# Binding the strand edge of a Marsarchaeota exosome protein

The binder covers an exposed β-strand edge on an exosome protein from Candidatus Marsarchaeota, along with parts of the neighboring strand and helices. This surface offers free backbone groups and hydrophobic side chains interspersed with charged ones.

Target sequence: MIRVSQYEVSAICHSTESEAKVYECLKSFVPSDLQLVAITQVLRGHYGNVIKVMKIALKGDKAAKSAQLLIASMNPHDLDYLLSTLENRTEGSRIFLKFSKFKAFYGQKELVDRGDAIKVILSFSGYFKGLPPKSILSKVGLIPN

Starting minibinder, 69 residues: GKPIEEVEELIVEEVEARGFSVDPEELRKALLRLTREDLGDDLEVVDVSVEIPSPNFIIVRIELEEREN

This is the structural model for those sequences.
């Protein structure tokens, strides 16, 4: 049987951005009642340039619930667009989503295709050879069938 | 720098010392994916620290630099 096995949300925190605000955005993509362990990677280059990558990852039932809440929070237009473009967002057992970082600061989950974004990766486990990604989402209960 | 496996153990010890519990296998997978699969083997861990901004939120901070000879 197919299930959501992992859920990861991440963003780059630029030097002009507050780490606390970026983490509040990431936390809004997972259930609010969880004990969370997040990772901040700080990459320092030769010329003093700094890149911060901030990430929260969940597995099992927590990942499945996070995915359900995320899909439920999307407006119908974005959900229709996601479903119509789903094959372009799928690689192997993973679906890659991007959301406006700017809108996330205001509590909105707006799907985007590129730019400085909140990235979400849904990972699936189980047998799904030959299944279209939309069927995978239906079988795990993220969308109706 | 330190091998990623030693970094994992230090983080788990610090997190548990502060009263949280963490799944060590998930932490190790996340660290290995971020430091070796996504960023390559040319990075070196130079510091690890832990912050607890609220009772149910732990942030593990990992500082990386490009490896040099």
């Amino acid at each position: 049987m197919i299930r959501v096995s992992q859920y990861e949300v991440s963003a780059i925190c630029h030097s002009t951005e507050s780490e606390a605000k970026v983490y509040e955005c990431l936390k809004s993509f997972v259930p609010s009642d969880l004990q969370l362990v997040a990772i901040t990677q700080v990459l320092r280059g030769h010329y003093g340039n700094v890149i911060k990558v901030m990430k929260i990852a969940l597995k099992g039932d927590k990942a499945a619930k996070s995915a359900q809440l995320l899909i439920a929070s999307m407006n119908p237009h974005d959900l229709d667009y996601l479903l119509s473009t789903l094959e372009n967002r799928t690689e192997g057992s993973r679906i890659f989503l991007k959301f406006s970082k700017f809108k996330a600061f205001y509590g909105q989950k707006e799907l985007v295709d590129r730019g400085d974004a909140i990235k979400v990766i849904l990972s699936f486990s189980g047998y799904f050879k030959g299944l279209p990604p939309k069927s995978i989402l239906s079988k795990v209960g993220l969308i109706p069938n | 720098g330190k091998p990623i496996e030693e970094v994992e153990e230090l983080i788990v010890e610090e997190v548990e010392a502060r009263g949280f519990s963490v799944d060590p296998e998930e932490l190790r997978k996340a660290l290995l994916r971020l430091t070796r699969e996504d960023l390559g083997d040319d990075l070196e861990v130079v510091d690890v620290s832990v912050e607890i901004p609220s009772p149910n939120f732990i942030i593990v901070r990992i500082e990386l630099e490009e490896r040099e000879n």

The binder's second strand and the loop leading into it pair with the target's backbone from Leu36 to Arg44. All structures here are predicted, and every effect on binding is a computed judgment of the interface rather than a measurement. Each trial mutates the parent sequence, the best design so far, and only a predicted gain replaces that parent.

## The pairing strand and its flanks

What does L27V/N56P/F57L do? It brings a predicted loss. In the parent, binder Asn56 hydrogen-bonds to the backbone of target Leu36, and binder Phe57 lies against target Tyr23, Lys27, Leu36 and Ala38. Proline lacks an amide hydrogen and may distort the strand's entrance, but the variant cannot be placed reliably, and no single mutation can be blamed.

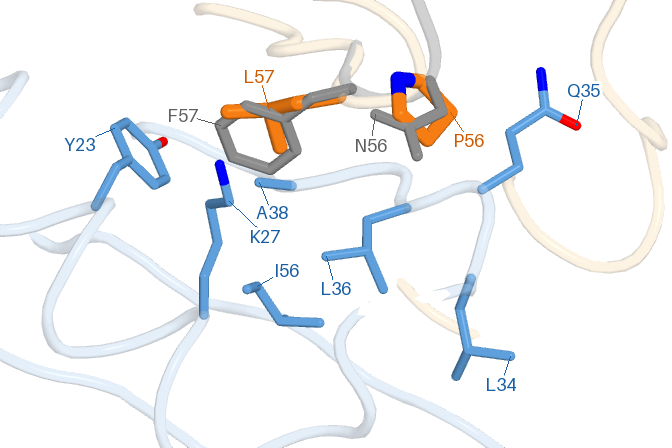
F57L and N56P near target Tyr23, Gln35 and Leu36, with old side chains gray, new ones orange and target residues blue. These views use one predicted model apiece and draw its polar contacts as dashes; the text goes by what most predictions agree on, which may be fewer bonds.

How does L27W/L39W/N56H fare? Predicted binding is essentially unchanged. Binder Trp27 reaches target Val37, and binder Trp39 adds contacts with target Gln41 and Val53. Binder His56 keeps the backbone pairing but leaves target Gln35. The added bulk yields no net benefit.

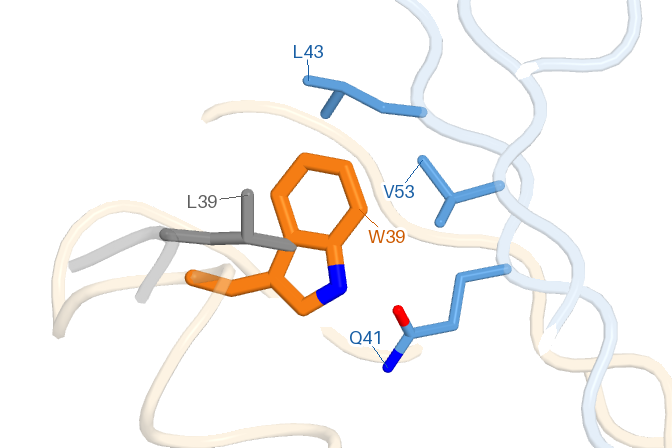
L39W beside target Gln41, Leu43 and Val53.

What comes of F57M/I62L/E68S? Neither gain nor loss is predicted. Binder Met57 retains target Tyr23 and Lys27 while giving up Leu36 and Ala38. Binder Leu62 picks up target Ile39, and binder Ser68 lets go of target His46. These changes may offset one another.

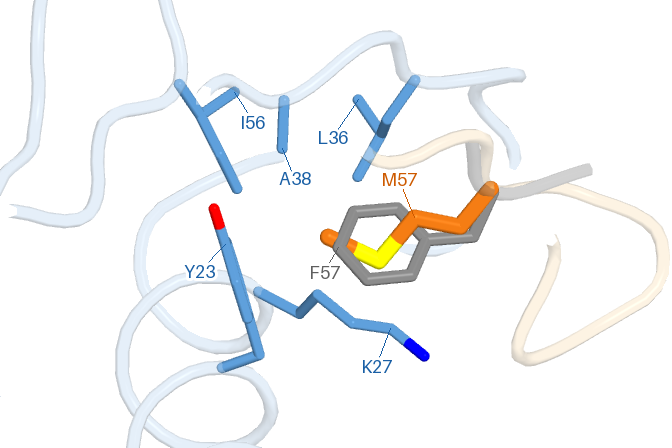
F57M among target Tyr23, Lys27, Leu36 and Ala38.

And R61Q/E68W? The prediction holds level. Binder Gln61 loses arginine's salt bridge to target Glu19, but also removes a positive charge near target Lys52, possibly an even trade. It still rests on target Thr40 and Val42, while binder Trp68 meets target His46 as glutamate does.

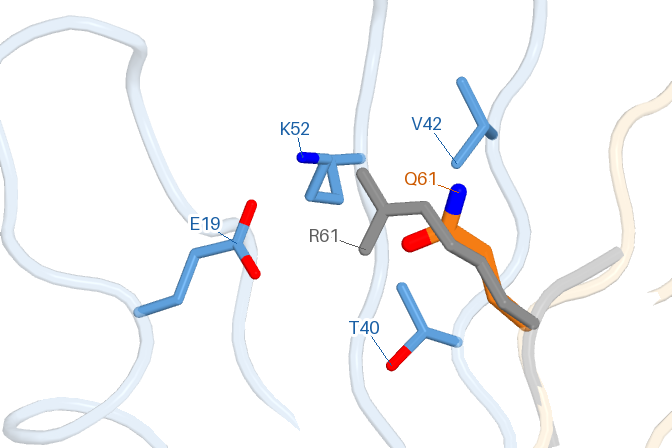
R61Q near target Glu19, Thr40, Val42 and Lys52.

What happens with R61E/I62N/E66M? A large predicted loss follows, with no dependable placement of the binder. In the parent's arrangement, binder Glu61 would face the like charge of target Glu19, and binder Asn62 would put a poor strand former opposite target Thr40 and Val42. Either could hurt, as could replacing binder Glu66 beside target His46.

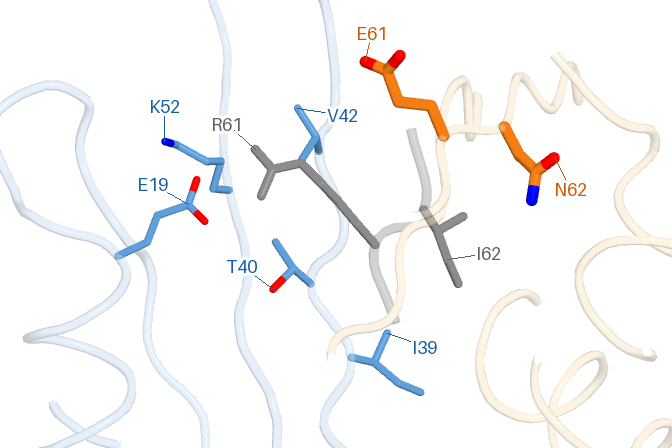
R61E and I62N laid onto the parent's pose, near target Glu19, Thr40 and Val42.

What is the effect of V60L alone? It gives a predicted gain and enters the parent sequence. Binder Leu60 keeps the backbone bonds to target Ala38 and Thr40, and its longer side chain reaches target Val37 and Ile39. The binder also shifts, bringing Glu8 of its first helix against target Ile39, Gln41 and Lys55, while its second helix sheds contacts. The benefit may come from either the packing or the repositioning.

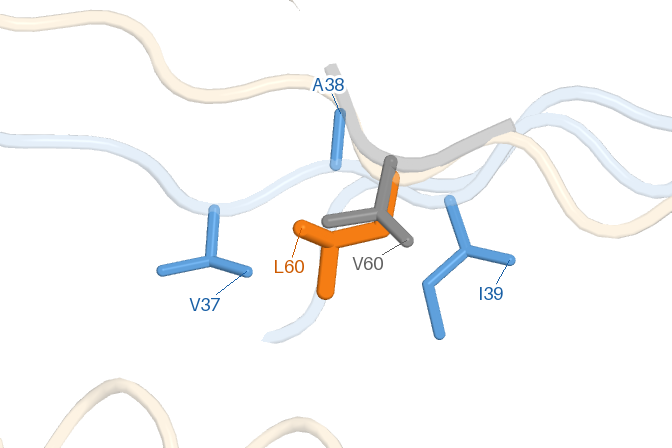
V60L beside target Val37, Ala38 and Ile39.

Where does I58V/L60V/E65R lead? To a predicted gain, so all three are carried forward, returning position 60 to valine. Binder Val58 and Val60 maintain the backbone pairing, and Arg65 only grazes the target. The binder's first helix gains contacts, Glu9 with target Lys59 and Ile11 with target Ile39. Smaller strand side chains may let that helix settle, though no mutation is isolated.

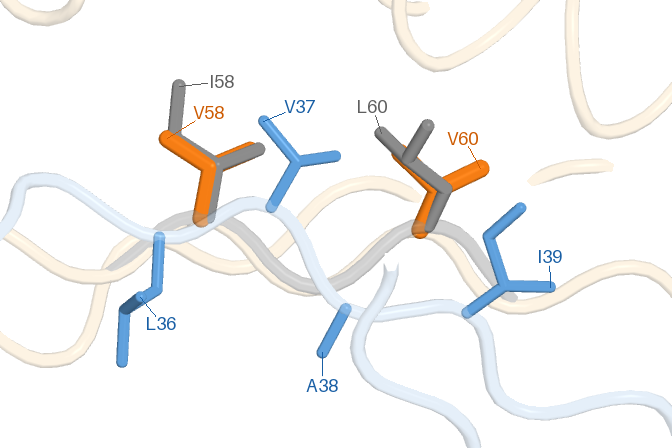
L60V and I58V along target Leu36 through Ile39.

How does I4V/N56D compare? It is a predicted tie. Binder Asp56 preserves asparagine's contact with target Gln35 and its backbone bond to target Leu36, which needs no side-chain amide. Binder position 4 remains at the fringe of target Gln41.

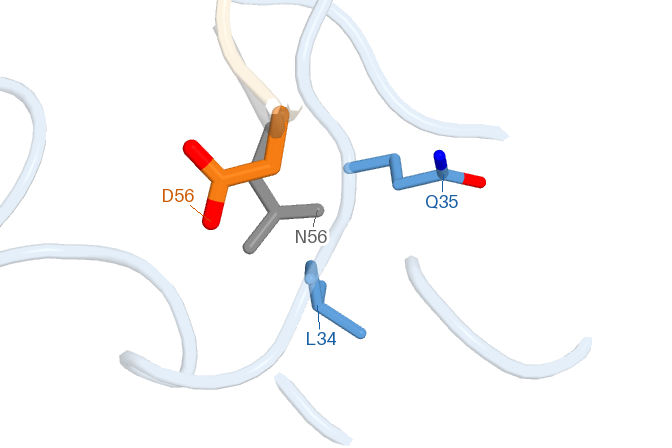
N56D beside target Leu34 and Gln35.

What does V58L change? The result is a predicted loss. Backbone bonds to target Leu36 and Ala38 survive, but the binder moves, and its Glu8 loses packing against target Ile39 and the salt bridge to target Lys55. Leucine, lacking the β-branch of valine or isoleucine, may fit this strand position less well.

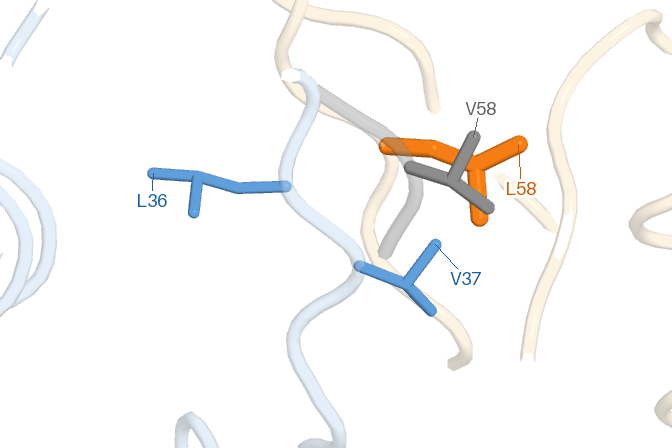
V58L next to target Leu36 and Val37.

## The loops, first helix and strand end

What follows from F20L/L43F? A loss is predicted. Binder Phe20 spans target Gln35, Leu36 and Val37, whereas leucine reaches only Gln35. Binder Phe43 gains packing against target Leu43. Losing the broad ring at binder position 20 is a plausible cause, but the mutations are not separated.

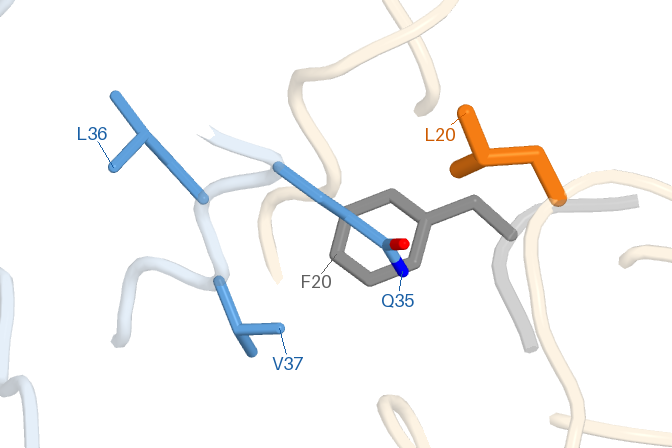
F20L near target Gln35, Leu36 and Val37.

What about E66V? It leaves predicted binding about where it is. Binder Val66 drops glutamate's hydrogen bond to the backbone of target His46, but still leans on that residue and pairs with the backbone of target Arg44. The carboxylate appears dispensable.

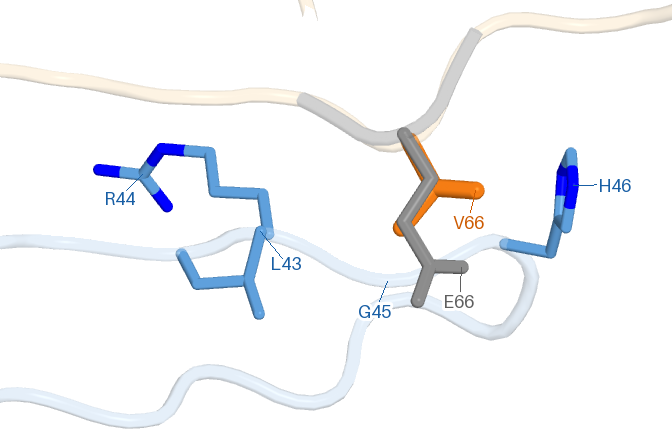
E66V along target Leu43 through His46.

How does E8Q/D42E turn out? The pair earns a predicted gain, and both join the parent sequence. Binder Gln8 keeps its contacts with target Ile39 and Gln41, and exchanges the salt bridge to target Lys55 for a hydrogen bond. An amide can both donate and accept hydrogen bonds, which may suit these neighbors. Binder position 42 has no lasting target contact either way, though an indirect contribution remains possible.

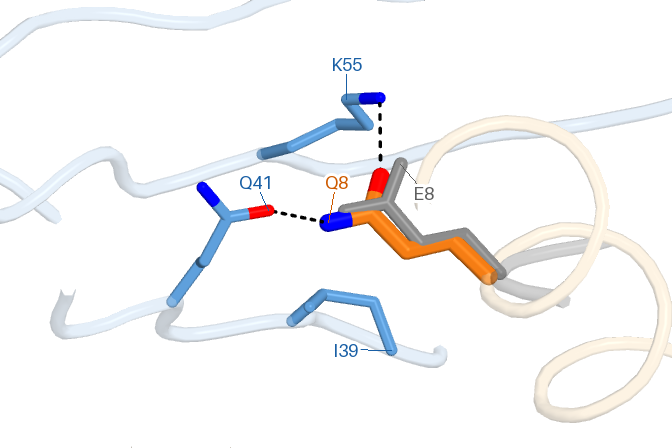
E8Q among target Ile39, Gln41 and Lys55.

What results from Q8V/E66P? The predicted loss is large. Binder Val8 disengages from the target, and binder Pro66, with no amide hydrogen, loses the backbone bond to target Arg44. The binder shifts, and its Ile11, Val12 and Glu13 lose their partners too. Both helix and strand end are disturbed, so either mutation could be responsible.

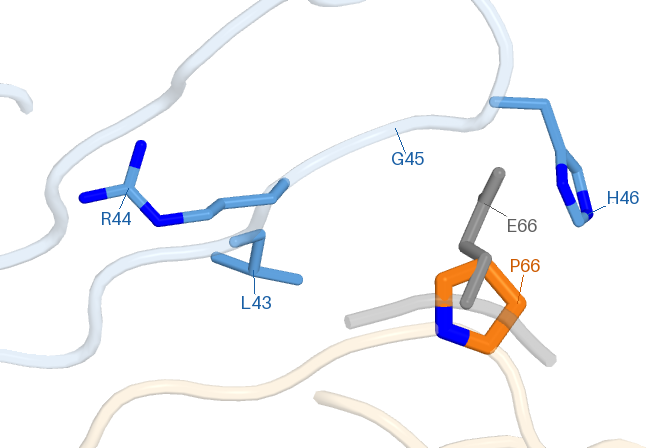
E66P beside target Arg44, Gly45 and His46.

## The strand's side chains and the adjoining helix

What does I59Y/V60Y produce? It produces a predicted loss. Binder Tyr59 touches target Ala38 instead of Tyr23, while binder Tyr60 keeps its backbone bonds and its contact with target Ile39. Binder Ile11 and Ile62 both come off that isoleucine, and binder Phe57 leaves target Tyr23, suggesting that the new rings crowd their neighbors.

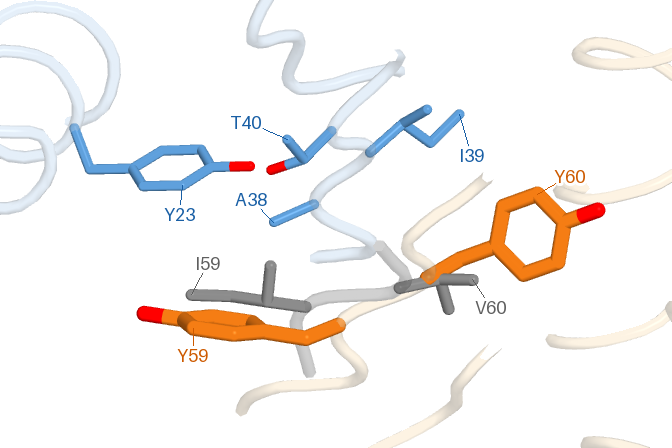
V60Y and I59Y near target Tyr23, Ala38 and Ile39.

How does F57L/E68R perform? No appreciable change is predicted. Binder Leu57 holds only target Leu36 from the patch that phenylalanine covers, while binder Arg68 settles against target His46. A salt bridge from binder Glu16 to target Lys62 may help compensate, but the ring at position 57 seems inessential here.

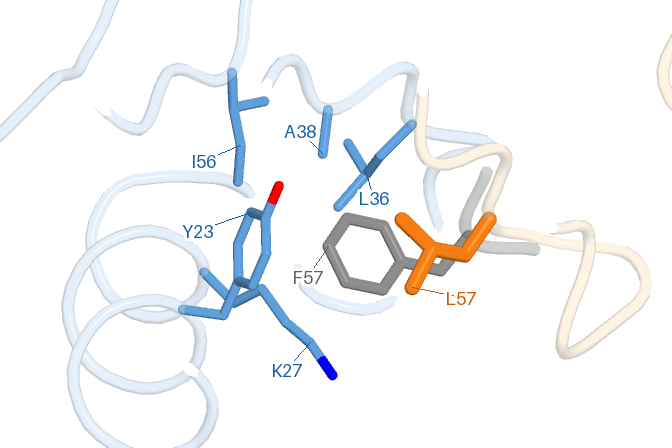
F57L among target Tyr23, Lys27, Leu36 and Ala38.

And F20L/N56W/V60W? Together they cause a large predicted loss. Binder Leu20 gives up target Leu36 and Val37, and binder Trp56 trades target Gln35 for Leu34. Binder Trp60 stays on target Ile39, but binder Ile11 and Ile62 lose it. This echoes the tyrosine variant and suggests crowding, although the three effects cannot be untangled.

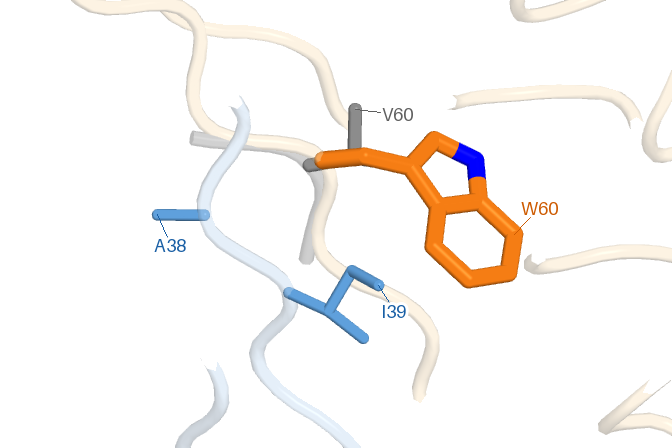
V60W beside target Ala38 and Ile39.

What happens under Q8F/F57Y/N69T? Binding suffers a large predicted loss. Binder Tyr57 keeps phenylalanine's partners, and position 69 stays off the interface. Binder Phe8, however, finds no stable contact, and the binder's first helix releases target Val37, Ile39 and Lys59. That points to position 8 without proving it.

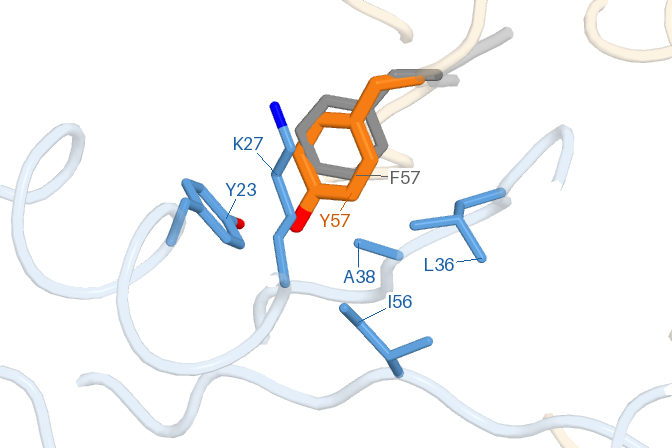
F57Y near target Tyr23, Lys27, Leu36 and Ala38.

What does Q8L do by itself? This single mutation brings a large predicted loss. Binder Leu8 still touches target Ile39 but cannot hydrogen-bond to target Gln41 or Lys55. Farther away, binder Glu66 loses its bonds to target Arg44 and His46. Since leucine is close to glutamine in size, the polar group is probably what matters.

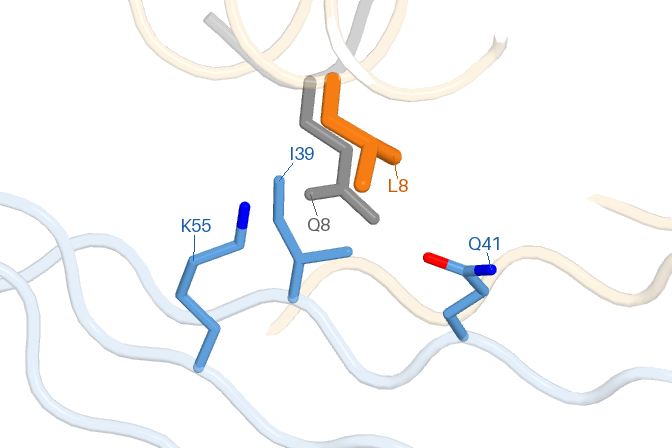
Q8L among target Ile39, Gln41 and Lys55.

How does E13A fare? The prediction is about the same. Alanine removes the salt bridge between binder Glu13 and target Lys59 and adds nothing in its place. Surface ion pairs compete with water, which may explain why this one counts for little.

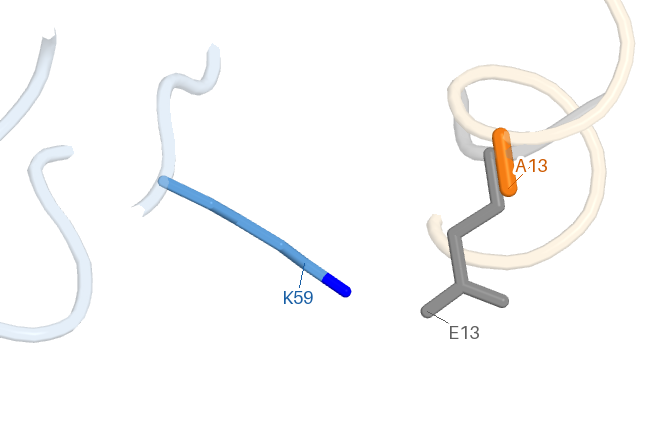
E13A opposite target Lys59.

## The interface as a whole

The best design carries E8Q/D42E/I58V/E65R. It shows a large predicted gain over the start, and its interface is modelled with confidence.

Its sequence: GKPIEEVQELIVEEVEARGFSVDPEELRKALLRLTREDLGDELEVVDVSVEIPSPNFVIVRIELREREN

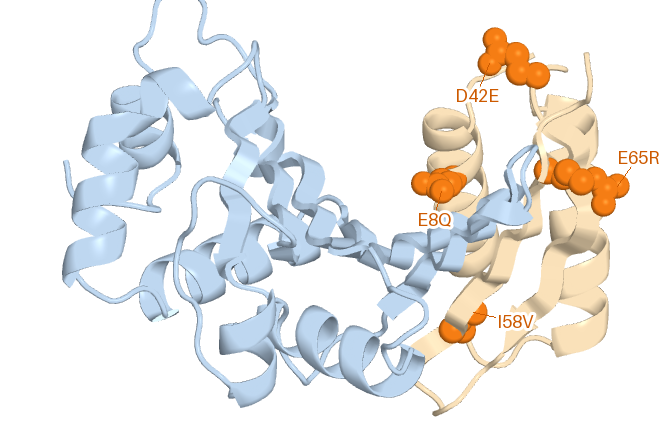
The final complex, with the target pale blue, the binder pale orange and side chains that differ from the start as orange spheres.

The predictions favor a binder whose residues 56 to 66 maintain backbone pairing along target Leu36 to Arg44, with the first helix covering target Val37 and Ile39 through hydrophobic Ile11, Val12 and Val15. Binder position 8 does best with a polar side chain that bonds to target Gln41 and Lys55: glutamine features in the best design, and glutamate reaches the same partners.

Along the binder's strand, they favor valine at 58, valine or leucine at 60, and an aliphatic residue at 62. Phenylalanine is preferred at loop position 20, over target Gln35 to Val37. Binder positions 13, 57 and 68 appear more forgiving.

The clearest choices to avoid are hydrophobic replacements at binder position 8 and leucine at 58. On the less direct evidence of combined mutations, the predictions also disfavor aromatic rings at 60, leucine at 20, proline at 56 or 66, and glutamate at 61 together with asparagine at 62.